The target was a PIN domain-containing protein.

Target sequence: MKLLLDTHLLLWVAADHPALPDEARAVIEDEDNQLYSSVASMWELVIKSSLGRDDFQVDARVLRRSLIDAGYEELSIESQHAFEVATLPALHRDPFDRLLVGQAISEGIVLLTHDDQIKPYDFAPVRYV

Starting nanobody, numbered sequentially along the chain: QVQLVESGGGMVQPGGSLRLSCAASGFTFSDAYMSWVRRAPGKGPEWVSFIDGITGQTIYADSVKGRFTISRDNAKNTLYLQMNSLKPEDTALYYCARSVLERRGHKIYWGQGTQVTVSS

Backbone model:
């Protein structure tokens, strides 16, 4: 199965964070799954870090290197991903989450998330963990 | 090559305080994901506290919240655990740990541990 991790799951898995759900850990560690990280998540982290939030002092370059070294594939942003976002209902406002959903639909990849705000996209290939 | 050396343990009366140190080498300390883990006699490992080297976020087990404080000094490559209001239940071998993401899980580097004994 091809899995795209949302930004919070990427942060949690890279850190071996105690908040990473057991189901998420089990799915991520399953050798039959291909793991993806989106450039959209790296961009989100760069923007949020530049805003000076105390809980988002992230060096996205370090995170990206850790993910690549661990065998994650990087998913680029393509025009069809942006076009797919335009078809999404206005369920929430986060442009990064909407782009991740659009990428999942466009590429036929399952978006793995722990975020309740993404959960209502039940028409999209989203797996809540 | 990765080395973690804990110190600062000892015997203390209930209500007392100790500060544990973990001297680290062989990796970029300021970016590291690090934890304190303890092992009480006859029990398995229990996670105590975590610090995210990148975000600076700190997290504590419920059993130690408000009593223990994790911190670090990047100039000295040292992780700390300040333990206040110690209880007999805190008696354990305390380990410093570093987690590194791998393809299918994490590699965890452990120190040798430092003994904390809380008794009258």
């Amino acid at each position: 199965m091809k899995l795209l991790l949302d930004t919070h799951l990427l942060l949690w898995v890279a850190a071996d964070h105690p908040a990473l759900p057991d189901e998420a850990r089990a799915v991520i560690e399953d050798e039959d799954n291909q793991l993806y990280s989106s450039v959209a998540s790296m961009w989100e982290l760069v923007i949020k870090s530049s805003l000076g939030r105390d809980d988002f002092q992230v060096d996205a370059r370090v995170l990206r290197r850790s993910l690549i070294d661990a065998g994650y594939e990087e998913l680029s942003i393509e025009s069809q991903h942006a076009f797919e976002v335009a078809t999404l209902p206005a369920l929430h406002r986060d442009p990064f989450d909407r782009l991740l959903v659009g990428q999942a639909i466009s590429e036929g990849i399952v978006l793995l998330t722990h975020d309740d705000q993404i959960k209502p996209y039940d028409f999209a290939p989203v797996r809540y963990v | 090559q990765v080395q973690l050396v804990e110190s600062g343990g000892g015997m203390v009366q209930p209500g007392g305080s100790l500060r544990l140190s973990c001297a680290a080498s062989g990796f970029t300390f300021s970016d590291a994901y690090m934890s304190w883990v303890r092992r009480a006699p006859g029990k398995g490992p229990e996670w105590v506290s975590f610090i995210d080297g990148i975000t600076g976020q700190t997290i504590y087990a419920d059993s130690v919240k408000g009593r223990f404080t994790i911190s670090r000094d990047n100039a000295k490559n040292t992780l700390y655990l300040q333990m206040n209001s110690l209880k007999p239940e805190d008696t354990a071998l305390y380990y410093c740990a570093r987690s590194v993401l791998e393809r299918r899980g994490h590699k965890i580097y452990w120190g040798q541990g430092t003994q904390v004994t809380v008794s009258s």

All structures and binding outcomes described here were predicted computationally, and none was measured in an assay.

## Round 1: G105V

The CDR3 edit G105V was predicted to impair binding severely. Gly105 had only grazed the target's Glu29, and with valine the nanobody could not be placed confidently. The loop may have needed glycine's small size or backbone freedom.

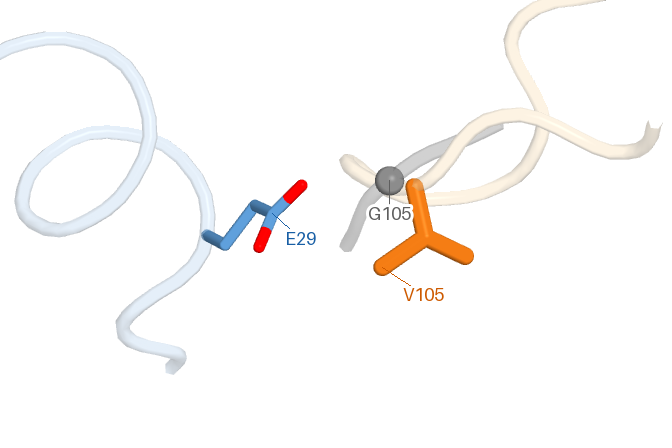
G105V beside target Glu29, with the old side chain in gray, the new one in orange and target residues in blue. Throughout, dashed lines are the polar contacts of just the one model drawn; the discussion ignores those that don't recur across predictions.

## Round 2: E102W

Predicted affinity fell sharply when E102W was made in CDR3 of the starting design. Glu102 had made marginal contact with target Ala70. The variant had no reliable modelled placement, so contacts could not explain the loss.

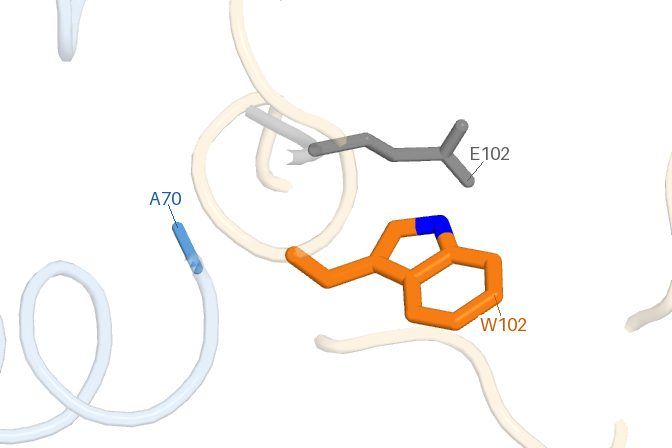
E102W beside target Ala70.

## Round 3: G53L

In CDR2, G53L increased predicted affinity and was carried forward. Glycine had made no lasting contact, whereas leucine rested against target Val58. Binder Ile54 also gained contact with target Leu11 and Phe56, and binder Leu101 with target Tyr72. This added nonpolar packing probably outweighed the loss of the hydrogen bond from binder Gln57 to target His17.

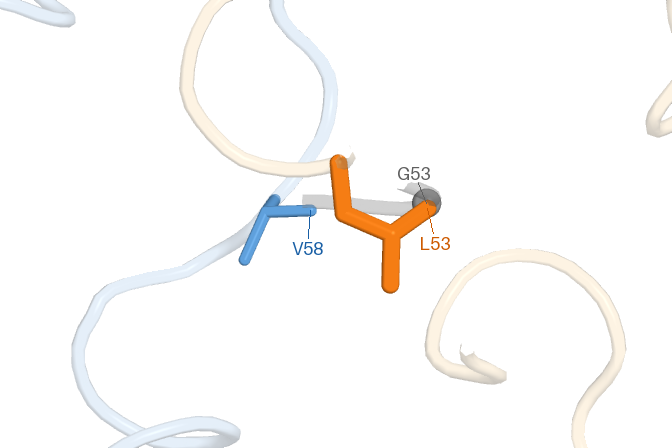
G53L near target Val58, with the old binder laid onto the new pose.

## Round 4: D52N, G56N and R104F

Combining D52N and G56N in CDR2 with R104F in CDR3 was predicted to be deleterious relative to the G53L design. Neither asparagine held a steady contact, where Asp52 and Gly56 had brushed target His17 and Asp55, respectively. Phe104 still lay against target Glu31 but could not form arginine's salt bridge. The nanobody also shifted, and no single edit could be blamed.

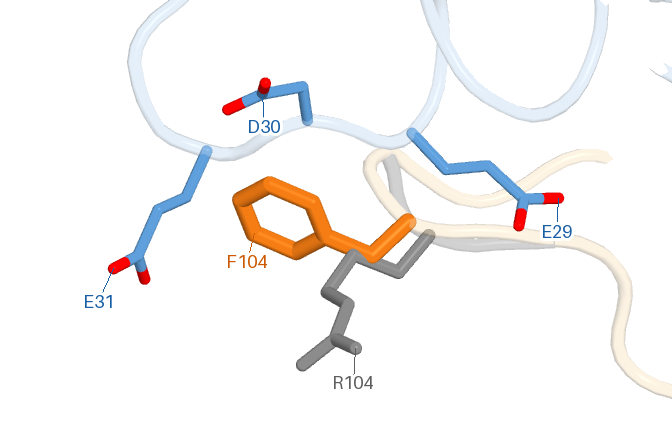
R104F with target Glu29, Asp30 and Glu31.

## Round 5: T55G, G56N and R104F

Combining T55G in CDR2 with G56N and R104F was predicted to improve binding, and all three edits joined G53L. Gly55 gave up threonine's faint contacts, Asn56 settled against target Gln57, and Phe104 met target Glu31 without a salt bridge. As the pose shifted, binder Ile54 traded target Leu11 and Phe56 for target Gln57, and the binder's own Gln57 regained its hydrogen bond to target His17.

Because round 4 shared G56N and R104F, the difference lay in introducing Gly55, keeping Asp52, or both. Glycine may have let CDR2 bend into a better fit.

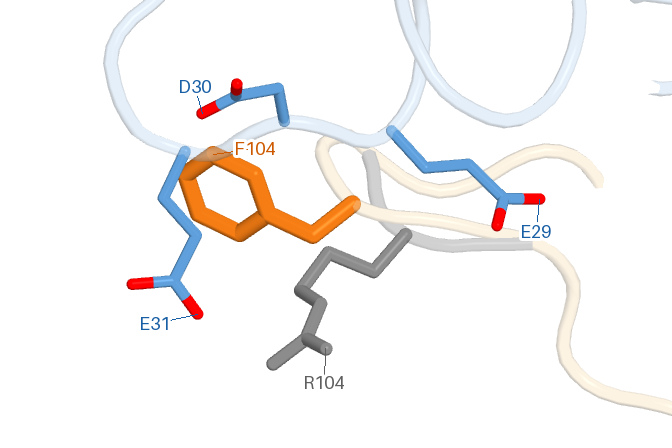
R104F alongside target Glu29, Asp30 and Glu31.

## Round 6: F50Y, D52N and H106F

The CDR2 edits F50Y and D52N, with H106F in CDR3, were expected to hurt binding. Tyr50 and Asn52 kept their predecessors' contacts. Phe106 lay against target Val13, Asp16 and Ile28, but lacked histidine's hydrogen bond to the Val13 backbone. Binder Arg103 also lost hydrogen bonds to the backbone of target Ile28 and Asn33, suggesting that extra packing did not repay the polar losses.

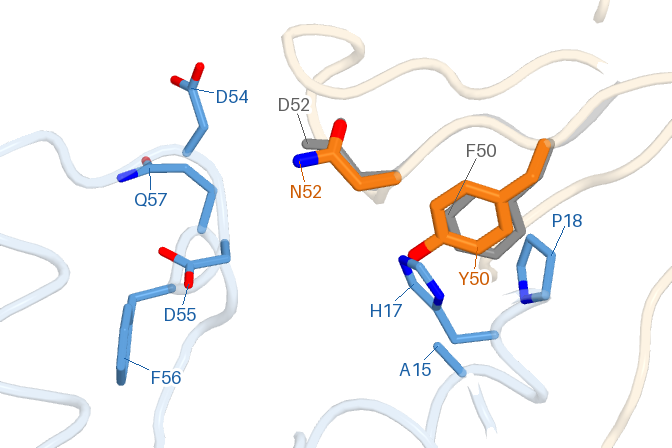
F50Y and D52N among target residues including Ala15, His17, Pro18 and Gln57.

## Round 7: L53P

Predicted affinity rose substantially with L53P in CDR2, giving a new best design so far. Leu53 had by then only skimmed target Gln57 and Asp59, and proline restored packing against target Val58. Binder Tyr33 reached that valine too, while binder Phe104 gained target Glu29. Proline's compact ring restricts the backbone and may have held the loop in a shape suited to this nonpolar spot.

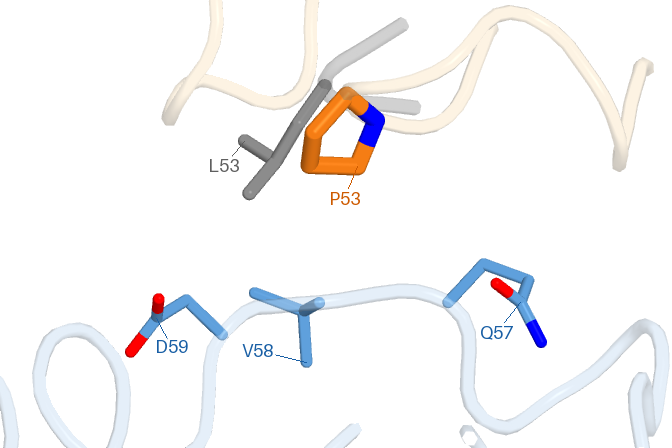
L53P with target Gln57, Val58 and Asp59.

## Round 8: R103K

R103K in CDR3 decreased predicted affinity relative to the Pro53 design. Arg103 had hydrogen-bonded to the target backbone at Ile28, Asp30 and Asn33 and leaned on Leu35, whereas lysine only grazed target Ile28 and Ala70. Since both residues are positive, the likely requirement was arginine's guanidinium group, whose spread-out donors can bridge separate carbonyls.

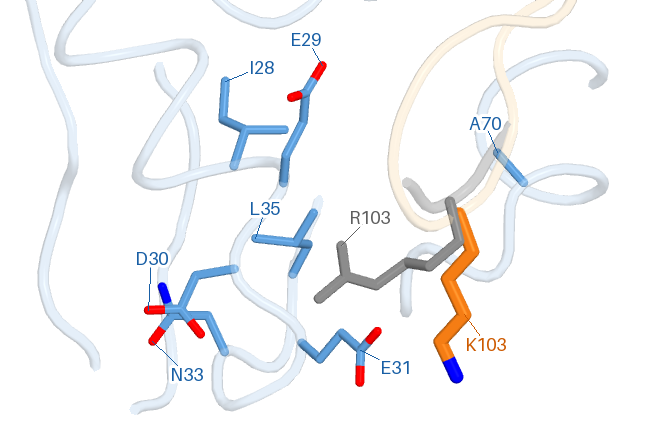
R103K with target residues including Ile28, Asp30, Asn33 and Leu35.

## Round 9: I54N, Q57Y and F104K

Together, I54N and Q57Y in CDR2 and F104K in CDR3 were predicted to be strongly deleterious. Asn54 retained little of isoleucine's contact with target Gln57. Tyr57 met target Val58 in place of the hydrogen bond to His17, and Lys104 kept target Glu31 but lost Glu29. Binder Phe50 and Pro53 also lost packing, so the cost could not be assigned to one edit.

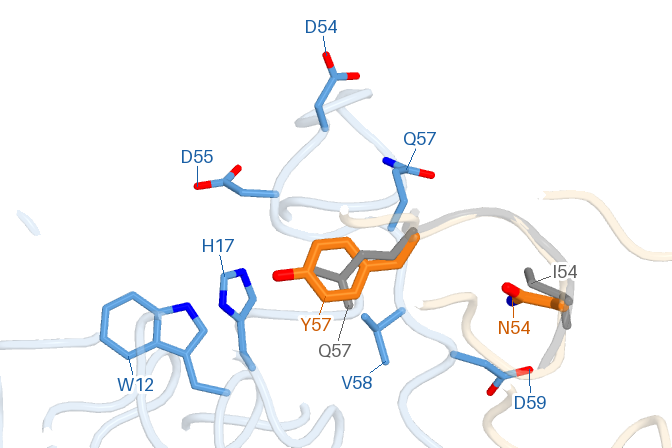
Q57Y and I54N near target His17, Gln57, Val58 and Asp59, with the old binder laid onto the new pose.

## Round 10: P53W, Q57Y and E102M

P53W and Q57Y in CDR2, with E102M in CDR3, greatly lowered predicted affinity. Trp53 covered more of the target than proline had, spanning Val58, Asp59 and Val62, while Met102 stayed peripheral. However, Tyr57 lacked the hydrogen bond to target His17, and binder Asn56 and Arg103 lost hydrogen bonds as well. The bulkier rings may have pushed polar partners out of register.

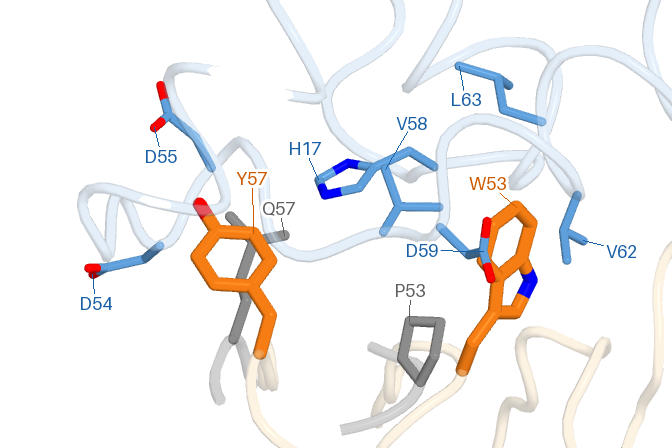
P53W and Q57Y with target residues including His17, Val58, Asp59 and Val62.

## Round 11: F50Y

On its own, F50Y was expected to hurt binding considerably. Both rings contacted target Ala15, His17 and Pro18, although binder Pro53 parted from target Val58 in the variant. The added hydroxyl may have been hard to accommodate, but the local contacts did not explain so large an effect.

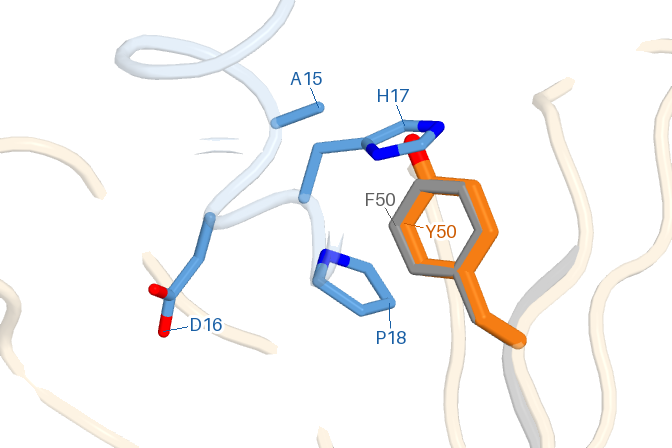
F50Y with target Ala15, Asp16, His17 and Pro18.

## Round 12: P53N

The edit P53N brought a large decrease in predicted affinity. Asparagine left target Val58 and only brushed Asp59 and Val62, while binder Asn56 lost its hydrogen bond to target Asp54. A polar, more flexible residue apparently supplied neither proline's packing nor its support for the loop.

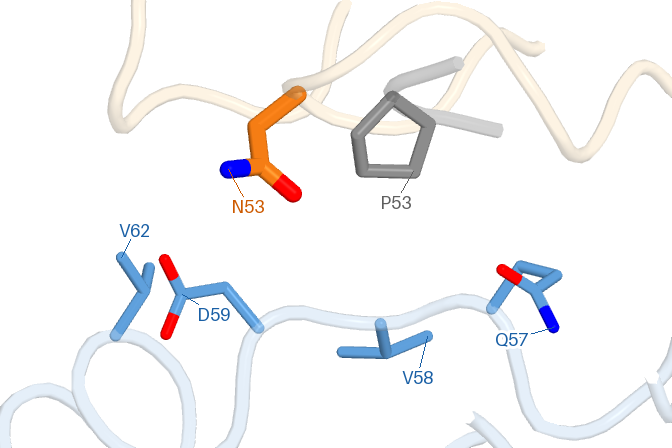
P53N with target Gln57, Val58, Asp59 and Val62.

## Round 13: Y33F, F50Y and F104R

Y33F in CDR1, combined with F50Y and the reversion F104R, was predicted to impair binding greatly. The rings at positions 33 and 50 kept their partners, but Arg104 lacked phenylalanine's contact with target Glu29, and binder Pro53 again left target Val58. F50Y alone had been very costly, so the other edits could not be judged.

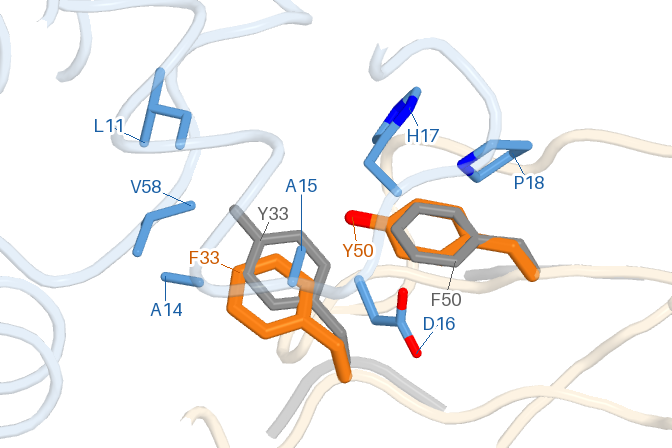
F50Y and Y33F with target residues including Ala15, His17, Pro18 and Val58.

## Round 14: F50Y, S99T and R103P

When F50Y accompanied the CDR3 edits S99T and R103P, predicted affinity dropped steeply. Thr99 stayed against target Asp16 without serine's hydrogen bond. Pro103, which has no hydrogen-bond donor, replaced arginine's backbone network with a contact to target Ala70. Both losses plausibly mattered, though F50Y again obscured their share.

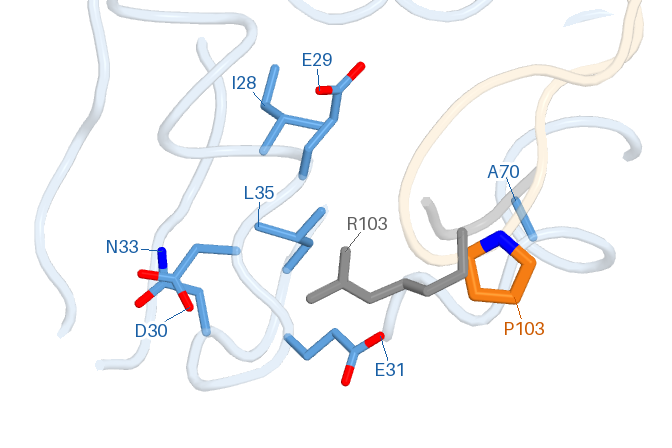
R103P with target residues including Ile28, Asp30, Asn33 and Ala70.

## Round 15: N56E, E102W and H106Y

N56E in CDR2, with E102W and H106Y in CDR3, was predicted to be highly deleterious. Asn56 had hydrogen-bonded to target Asp54, whereas glutamate put a negative charge beside it, probably causing repulsion. Trp102 scarcely met target Ala70, and Tyr106 preserved the bond to the target's Val13 backbone. Binder Tyr33 and Pro53 both lost target Val58, so the disturbance extended beyond the edited positions.

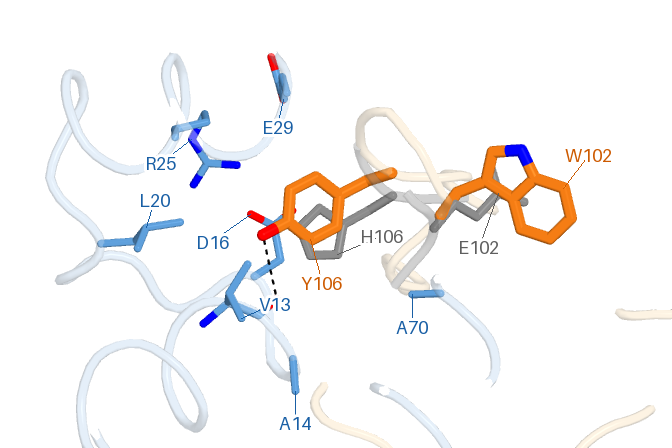
H106Y and E102W with target residues including Val13, Asp16 and Ala70.

## Round 16: Q57N

Shortening a CDR2 side chain with Q57N decreased predicted affinity. Asparagine kept the amide but, being a methylene shorter, apparently could not reach far enough to hydrogen-bond with target His17. The neighbouring bond from binder Asn56 to target Asp54 also disappeared.

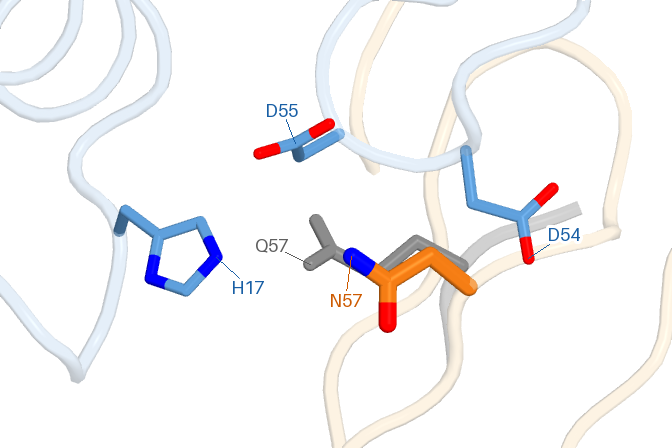
Q57N with target His17, Asp54 and Asp55.

## The final design and the target's preferences

The best design overall came from round 7. It carried G53P (by way of leucine), T55G, G56N and R104F, and its predicted affinity was far above that of the start.

Final sequence: QVQLVESGGGMVQPGGSLRLSCAASGFTFSDAYMSWVRRAPGKGPEWVSFIDPIGNQTIYADSVKGRFTISRDNAKNTLYLQMNSLKPEDTALYYCARSVLERFGHKIYWGQGTQVTVSS

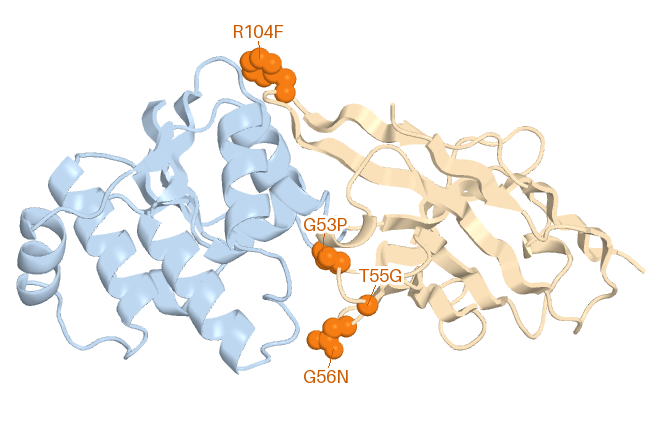
The final complex, with the target in pale blue, the binder in pale orange and side chains that differ from the start as orange spheres.

In CDR2, the predictions favored a compact, rigid proline at position 53, which shared target Val58 with Tyr33 of CDR1, and phenylalanine at 50 against target Ala15, His17 and Pro18. Neutral amides suited the nearby polar sites, with Asn56 bonding to target Asp54 and the longer Gln57 to target His17. Gly55, Asn56 and Phe104 were favored as a group rather than individually.

In CDR3, the favored design used Arg103 and His106 to hydrogen-bond to the target backbone, Ser99 to engage target Asp16, and Leu101 to cover the target's nonpolar Val13, Ala14, Ala70 and Tyr72. Single edits argued against tyrosine at binder position 50, asparagine at 53 or 57, tryptophan at 102, lysine at 103 and valine at 105. With less certainty, the predictions also disfavored an acidic side chain facing target Asp54.